Mutations in a minibinder against a Pseudomonas NTF2 fold immunity protein

The target is an NTF2 fold immunity protein domain-containing protein from Pseudomonas.

Target sequence: MGLLMSSFCLSTVLVVQGQLKLFTMYSGMGKSSMAKYSETNLSDECVMVLKGFMSDMHDWETECYKKSVENFDDDLHGSDVEEVMRSELLNIFNKYVLKGGRNYDRVENLVCGRHPEYDEESDQIEVVGVGEKGVSVVIKKTKGLASLFRLTLSLTDGVFMIASRELQSGGRWQKTYI

Starting binder: MSVKERLEKIVKKYPPELAKIALETFEKEGGEKLASEFADAIYSVKEPLKNKFRLYVILEDLQEEVKKE

Predicted starting complex, target first:
């Protein structure tokens, strides 16, 4: 009992020190970027996954477009440039995206344009569901082809992962690639 | 100028064969379709991958012009 109580006290002290370190990181890393979600019921872990996924996808989409433009004359033959782009996308998906349904279709059918489909800083994001097992957000884009889509993130064993993406078509939500 | 005339002007800066495919895809899909529906339509077209990327870009330009209305 005394050793457990001592461990509790030590854990509490470590947590306080960890909290101070985390607070400094929040202040240094992006006070304004976290403020976007301050009136939502999203956990910090959920926000970090959502932002991380959208940021990695934005970077991949930007690089994909740049490489496609740089290699127009050389032909994007399926060997070198396409396979690098596919491999990098798969790495992002393995980190953030659950398999199943149409989730991984984009790995087989690479798609990128001048405007990334994910742009967390400029996209309008609305939280439409928060529960014990997951979160849903609706994202409205201001540029590019996709104008309105919904992401669902699932929570399993403390880990958030993207579970599905849906586009609104004909007044209905329909599953699509991520 | 009409919407159609503005769209035709936009595509003139691209190769004519791609411009034709892009305009036909845009009209067929209704012009306000979401990116996945256009991507699926484009990747079913019998063109090399580099041209499919160009078609996606042209469709972005067309959709952005229609959204100005």

All structures here, and every gain, loss or lack of change in binding, are computed estimates rather than measurements.

Step 1. The starting binder is the first template, the best design so far against which a variant is compared. The mutation p.Lys67Asp replaces a lysine near the end of helix 4 that hydrogen bonds to the backbone of target Gly144. Predicted binding is essentially unchanged, and the template stays. Asp67 finds no lasting partner, while binder Glu64 gains a salt bridge to target Arg114. The lysine's bond appears dispensable or easily offset.

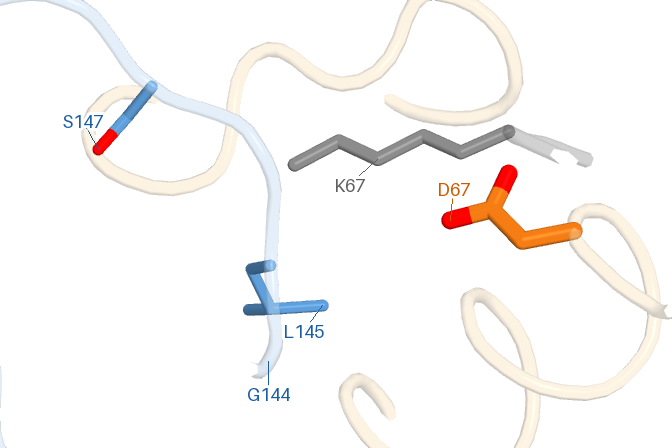
The site of p.Lys67Asp beside target Gly144, Leu145 and Ser147, with the old side chain gray, the new one orange and target residues blue. These views use one predicted model apiece and draw its polar contacts as dashes; the text follows the consensus of the predictions, so the two can differ.

Step 2. One turn earlier in helix 4, p.Glu64Asp shortens a side chain that only grazes target His115. The effect on predicted binding is neutral, so the mutation is not kept. Asp64 grazes the same histidine, suggesting that the length of this acid matters little while it is so loosely engaged.

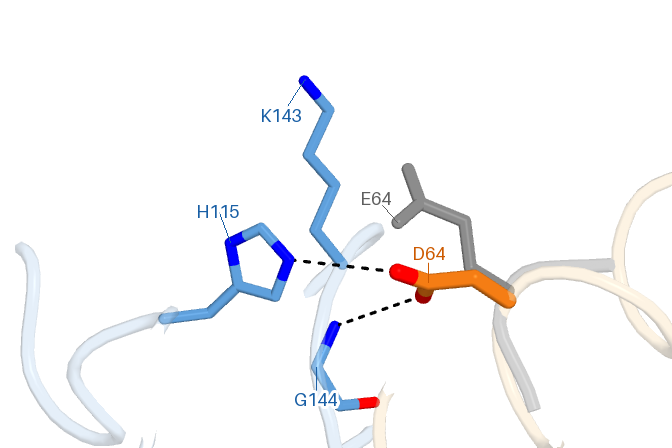
The site of p.Glu64Asp near target His115, Lys143 and Gly144.

Step 3. The mutation p.Gln63Trp puts a large aromatic ring where the helix 4 glutamine rests against target Leu145. Binding is predicted to stay about the same, and the template is retained. Trp63 also lies against Leu145, but the binder repositions: its Tyr14 and Pro15 reach target Phe72, while its Phe53 loses target Leu76 and Cys112. These gains and losses may cancel.

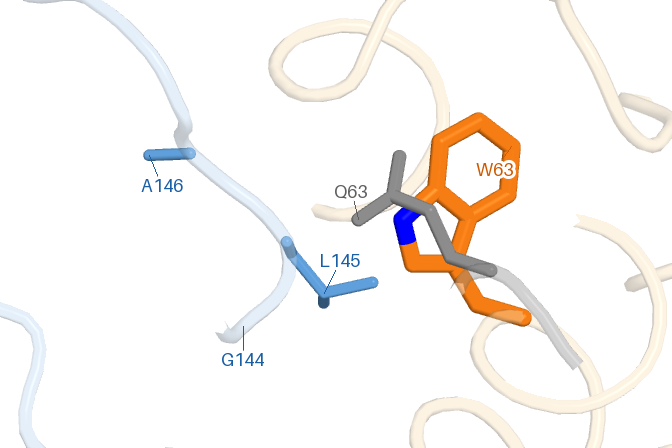
The site of p.Gln63Trp with target Gly144, Leu145 and Ala146.

Step 4. Early in helix 4, p.Leu49Lys replaces a leucine lying against target Glu82. This is predicted to improve binding, and the variant becomes the template. Lys49 forms a salt bridge with Glu82, and a positive charge plausibly suits that acidic neighbor better than a hydrocarbon does. The binder also moves, letting the backbone of its Lys33 and Leu34 hydrogen bond to target Ser169.

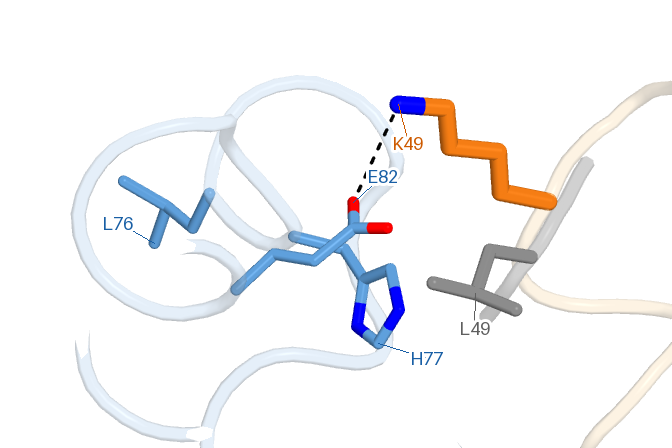
The site of p.Leu49Lys with target Leu76, His77 and Glu82.

Step 5. The pair p.Tyr43Arg/p.Glu60Lys adds positive charge to helices 3 and 4. Tyr43 touches target Asp105, Asn109 and Val111. Glu60 lies along target Gly113, Arg114, Gly144 and Leu145, and hydrogen bonds to the backbone of Arg114 and His115. The pair is predicted to impair binding severely and is dropped. No reliable complex emerges. Lysine cannot accept backbone hydrogen bonds as glutamate does, but losing the tyrosine could also be responsible.

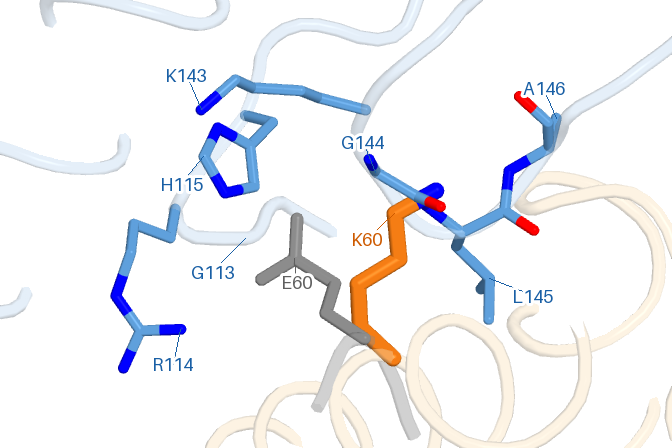
The site of p.Glu60Lys, with the variant laid onto the template's pose, near target Gly113, Arg114, His115 and Leu145.

Step 6. In p.Tyr43Glu/p.Gln63Tyr, an acid replaces the ring beside target Asp105, Asn109 and Val111, and a ring replaces the glutamine on target Leu145. Predicted binding falls sharply, so the template stands. Again the binder cannot be placed with confidence. Since position 63 tolerated tryptophan earlier, suspicion falls on the loss of Tyr43, although neither mutation is tested alone.

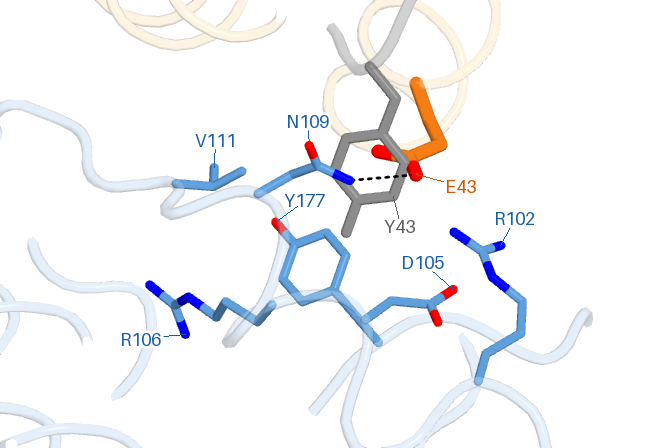
The site of p.Tyr43Glu with target Arg102, Asp105, Asn109 and Val111.

Step 7. In the loop before helix 3, p.Leu34His alters a residue whose backbone hydrogen bonds to target Ser169. A large impairment of binding is predicted, and the variant is discarded. His34 only brushes target Ala146, binder Lys33 also lets go of Ser169, and binder Phe38 leaves target Leu145. The old bond did not use the side chain, so the effect is probably indirect, perhaps through the shape of the loop.

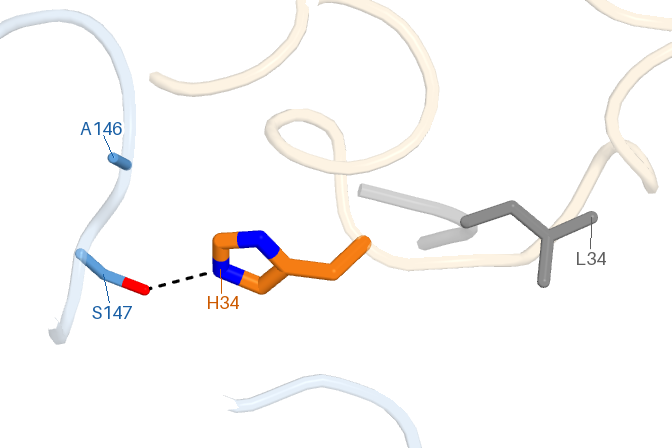
The site of p.Leu34His, with the old binder laid onto the new pose, beside target Ala146 and Ser147.

Step 8. The mutation p.Glu60Met removes the carboxylate that bonds to the backbone of target Arg114 and His115. It is predicted to impair binding and is not adopted. Met60 touches only target Gly113, and the binder slides, bringing its Tyr14, Pro15 and Leu18 onto target Phe72. Methionine has similar reach, but apparently cannot replace a polar anchor on this loop.

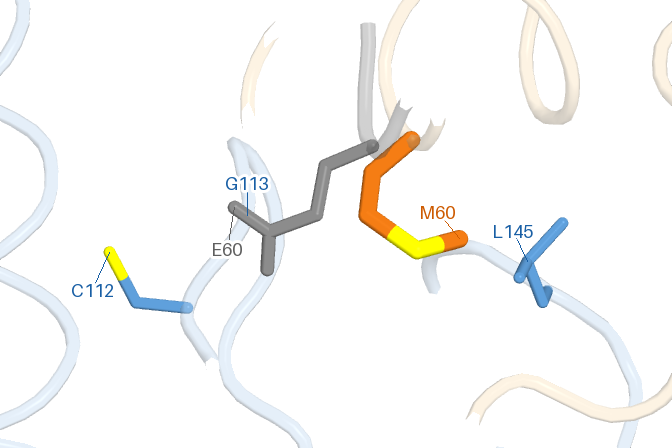
The site of p.Glu60Met, with the old binder laid onto the new pose, near target Cys112, Gly113 and Leu145.

Step 9. With p.Phe38Thr/p.Val57Tyr, a helix 3 residue against target Leu145 shrinks, and a helix 4 residue that skims target Arg114 grows. The prediction is for impaired binding, leaving the template in place. Thr38 still meets Leu145, while Tyr57 contacts target Tyr65 and Gly113 and hydrogen bonds to Ser68. The binder is displaced, possibly by the tyrosine's bulk or by weaker support from the threonine.

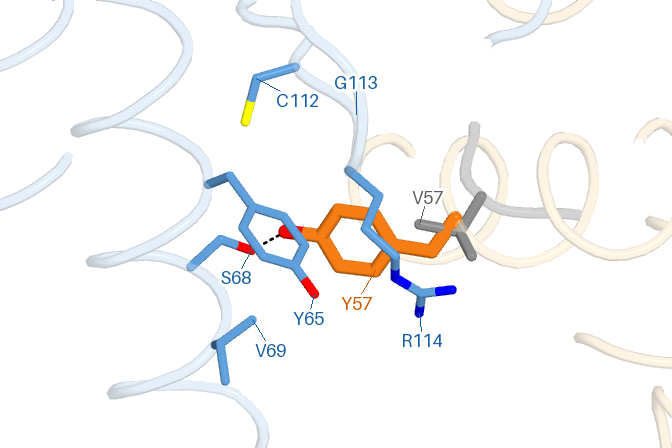
The site of p.Val57Tyr with target Tyr65, Ser68, Gly113 and Arg114.

Step 10. The pair p.Lys33Leu/p.Arg54Lys changes a loop residue whose backbone bonds to target Ser169 and a helix 4 residue resting on target Phe72. Together they are predicted to impair binding, and neither is kept. Lys54 stays on Phe72 and adds a bond to its backbone, whereas Leu33 leaves Ser169 and just reaches target Leu145 as the binder resettles. The loop mutation looks the likelier cause, but it is not isolated.

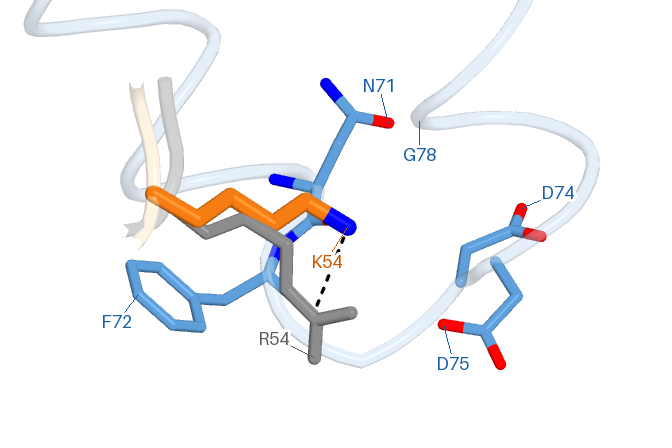
The site of p.Arg54Lys, with the old binder laid onto the new pose, near target Asn71, Phe72 and Asp74.

Step 11. Both mutations in p.Lys50Glu/p.Tyr56Leu lie in helix 4. Lys50 touches target Phe72 and forms a salt bridge with Asp74; Tyr56 covers target Val111, Cys112, Gly113 and Leu145 and hydrogen bonds to Glu117. Binding is predicted to be greatly impaired, and the pair is set aside. There is no dependable structure to inspect. Glu50 could be repelled by Asp74, and leucine lacks the tyrosine's hydroxyl, but their shares cannot be separated.

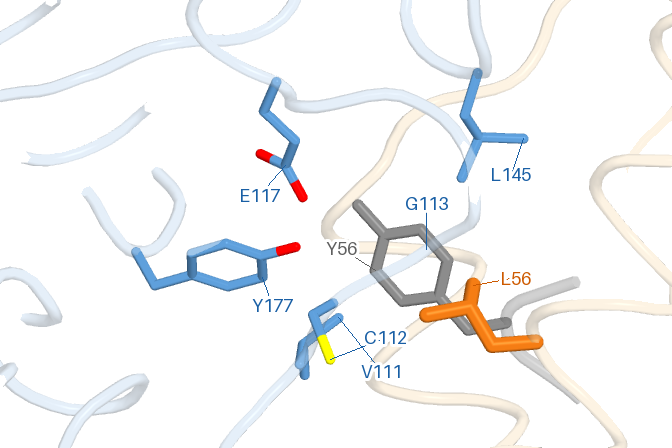
The site of p.Tyr56Leu with target Val111, Cys112, Gly113, Glu117 and Leu145.

Step 12. The mutation p.Glu60Gln keeps the shape of the residue bonded to the backbone of target Arg114 and His115 but removes its charge. This is predicted to impair binding, so glutamate remains. Gln60 preserves those hydrogen bonds and still touches target Gly113 and Leu145. With the methionine result, this suggests that the negative charge itself matters, perhaps by strengthening the bonds or complementing Arg114.

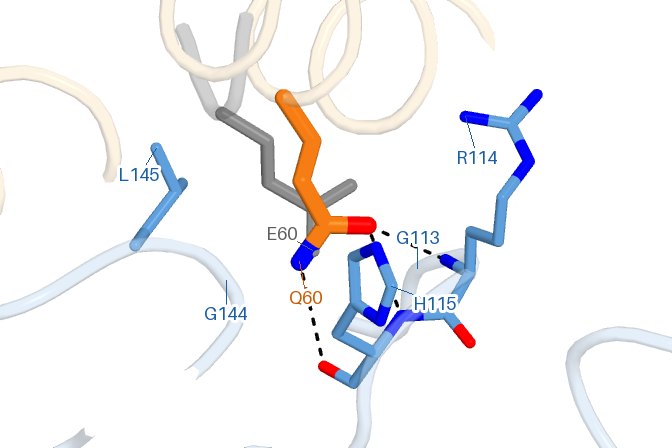
The site of p.Glu60Gln with target Gly113, Arg114, His115 and Leu145.

Step 13. In helix 4, p.Ile58Asp puts an acid at a position with no persistent target contact. The mutation is predicted to improve binding and joins the template. Asp58 does not engage the target either, so its contacts do not explain the gain. The binder reseats, with its Glu29 bonding to target Ser169, its Leu34 meeting Leu145 and its Phe53 reaching Val69. The binder loop's backbone bonds to Ser169 disappear, so they seem not to be essential.

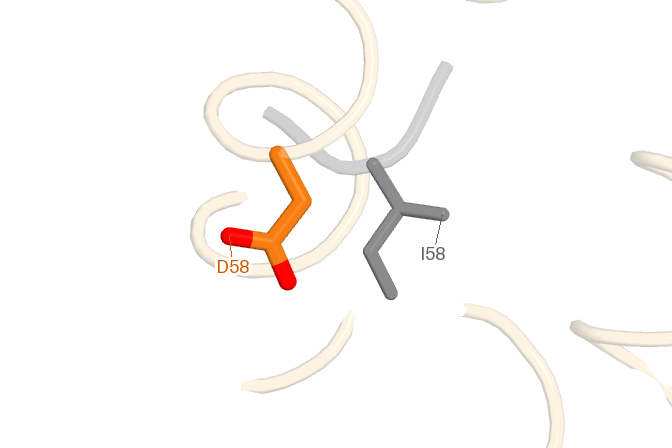
The site of p.Ile58Asp, with no target residue close enough to be drawn.

Step 14. In p.Glu37Phe/p.Tyr56Leu, the helix 3 glutamate makes only glancing contact with target Leu167 and Ser169, and the tyrosine now lies on target Cys112, Gly113 and Leu145 without bonding to Glu117. Predicted binding improves, and both mutations are carried forward. Phe37 spreads over target Leu167, Ser169 and Gln174, plausibly covering this strand surface better than an acid can, while Leu56 keeps Gly113 and Leu145. Binder Lys49 loses its salt bridge. Neither mutation can be credited alone, but accepting Leu56 points toward Glu50 as the problem in step 11, albeit on a different template.

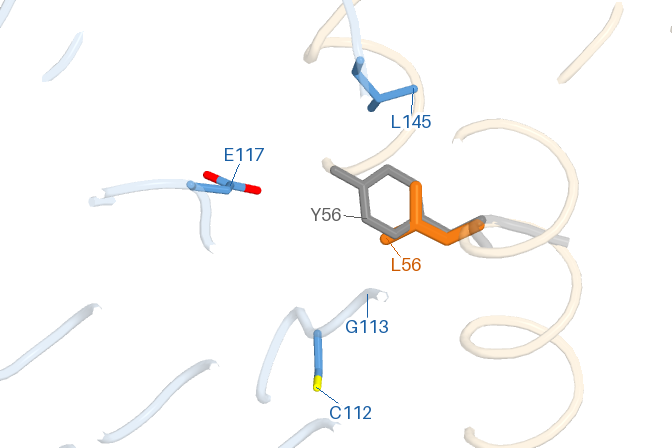
The site of p.Tyr56Leu with target Cys112, Gly113, Glu117 and Leu145.

Step 15. The pair p.Val57Glu/p.Glu64Val swaps two helix 4 residues. Val57 sits against target Gly113 and Arg114, and Glu64 now hydrogen bonds to the backbone of target Gly144. The swap is predicted to impair binding heavily and is rejected. Glu57 gains a salt bridge to Arg114 and a hydrogen bond to target Tyr65, but Val64 loses the Gly144 bond and hardly reaches the target. That loss, or the cost of partly burying a charge at 57, may outweigh the new bonds.

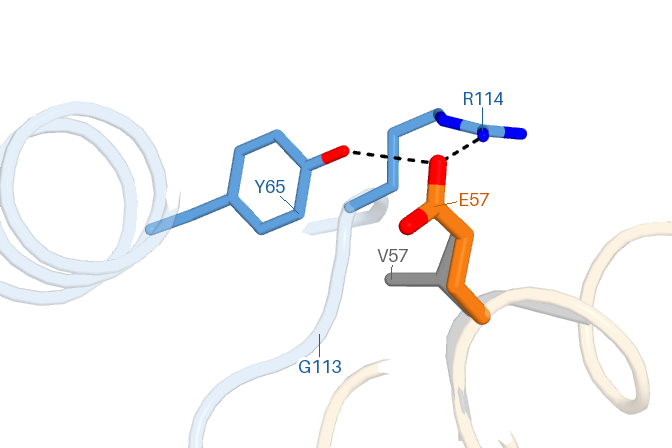
The site of p.Val57Glu with target Tyr65, Gly113 and Arg114.

Step 16. With p.Ala39Val/p.Glu64Asp, a helix 3 alanine lightly touching target Val111, Glu117, Leu145 and Tyr177 is enlarged, and the acid bonded to target Gly144 is shortened. Impaired binding is predicted, so the template is unchanged. Val39 presses against Val111 and Tyr177; Asp64 keeps the Gly144 bond and adds one to target His115. Binder Tyr43 loses its bond to the backbone of target Cys112. Valine may wedge helix 3 outward, although the earlier neutral result for Asp64 came from another template.

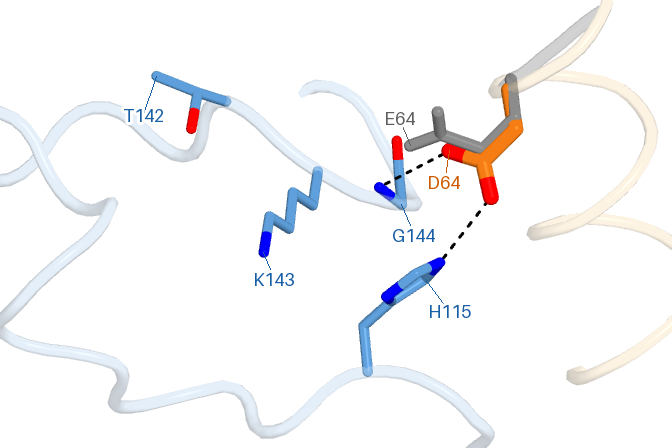
The site of p.Glu64Asp with target His115, Thr142, Lys143 and Gly144.

Step 17. The mutation p.Phe53Glu replaces a helix 4 ring nestled among target Tyr65, Ser68, Val69, Phe72, Cys112 and Gly113. It is predicted to impair binding, and the phenylalanine stays. Glu53 hydrogen bonds to Ser68 and the Cys112 backbone and touches target Val111. These contacts probably cannot repay the loss of an aromatic ring from a largely nonpolar pocket.

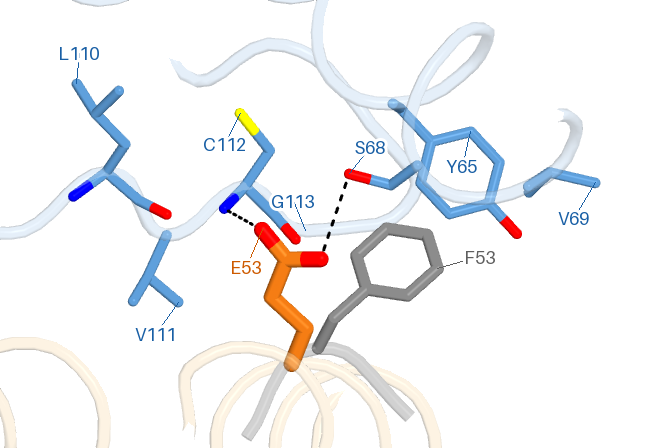
The site of p.Phe53Glu with target Tyr65, Ser68, Val69, Val111 and Cys112.

Step 18. In helix 4, p.Asp61Trp replaces an acid that forms a salt bridge with target Arg114. Predicted binding holds about level, and the template is kept. Trp61 lies against the arginine, so ring contact may substitute for the charge pair. Binder Leu34 and Ser36 lose their bonds to target Ala146 and Ser147; similar losses accompany steps 15 to 17 and so are unlikely to explain those results alone.

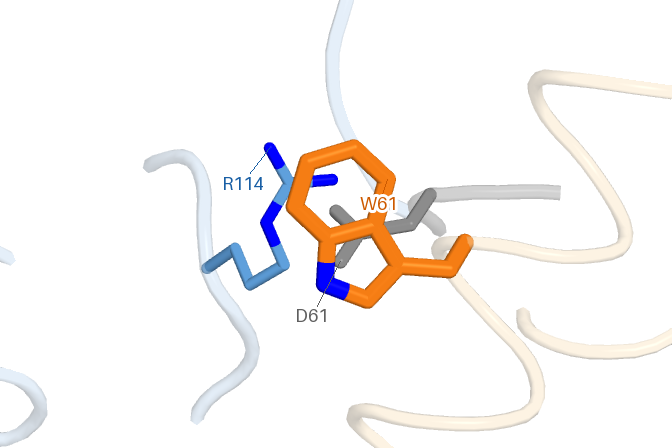
The site of p.Asp61Trp beside target Arg114.

The best design is the one from step 14, carrying p.Glu37Phe/p.Leu49Lys/p.Tyr56Leu/p.Ile58Asp. Its interface is modelled with confidence, and it is predicted to bind far better than the starting binder.

Final binder: MSVKERLEKIVKKYPPELAKIALETFEKEGGEKLASFFADAIYSVKEPKKNKFRLLVDLEDLQEEVKKE

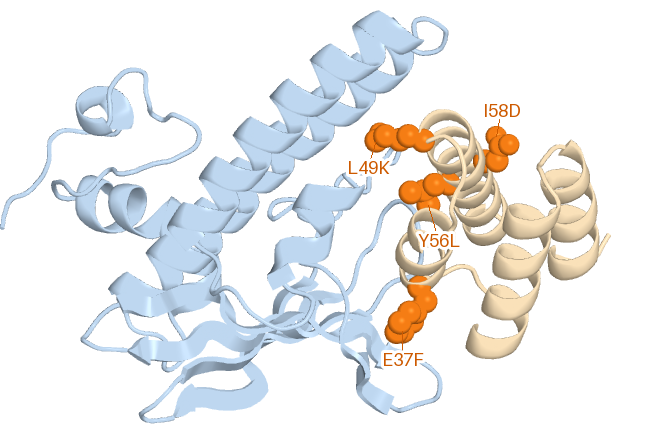
The final complex, with the target pale blue, the binder pale orange and side chains that differ from the start as orange spheres.

The predictions favor a binder that lays helix 4 along the target's Val111 to His115 loop. The clearest preferences are for glutamate at binder position 60, bonded to the backbone of target Arg114 and His115, and an aromatic ring at 53, among target Tyr65, Val69 and Phe72. Lysine is favored at 49 near target Glu82, as is aspartate at 58, for reasons that remain unclear. Phenylalanine at 37 on target Leu167 and leucine at 56 on Leu145 are favored as a pair.

Evidence from paired mutations more tentatively supports keeping the binder's Tyr43 against target Val111, Lys50 near target Phe72 and Asp74, and small side chains at 39 and 57. Binder positions 61, 63 and 67 each tolerate a very different residue, and 64 seems best left acidic. The predictions argue against removing the charge at 60, putting an acid at 53 or placing histidine at 34, and against assuming that a new hydrogen bond or salt bridge makes a better design.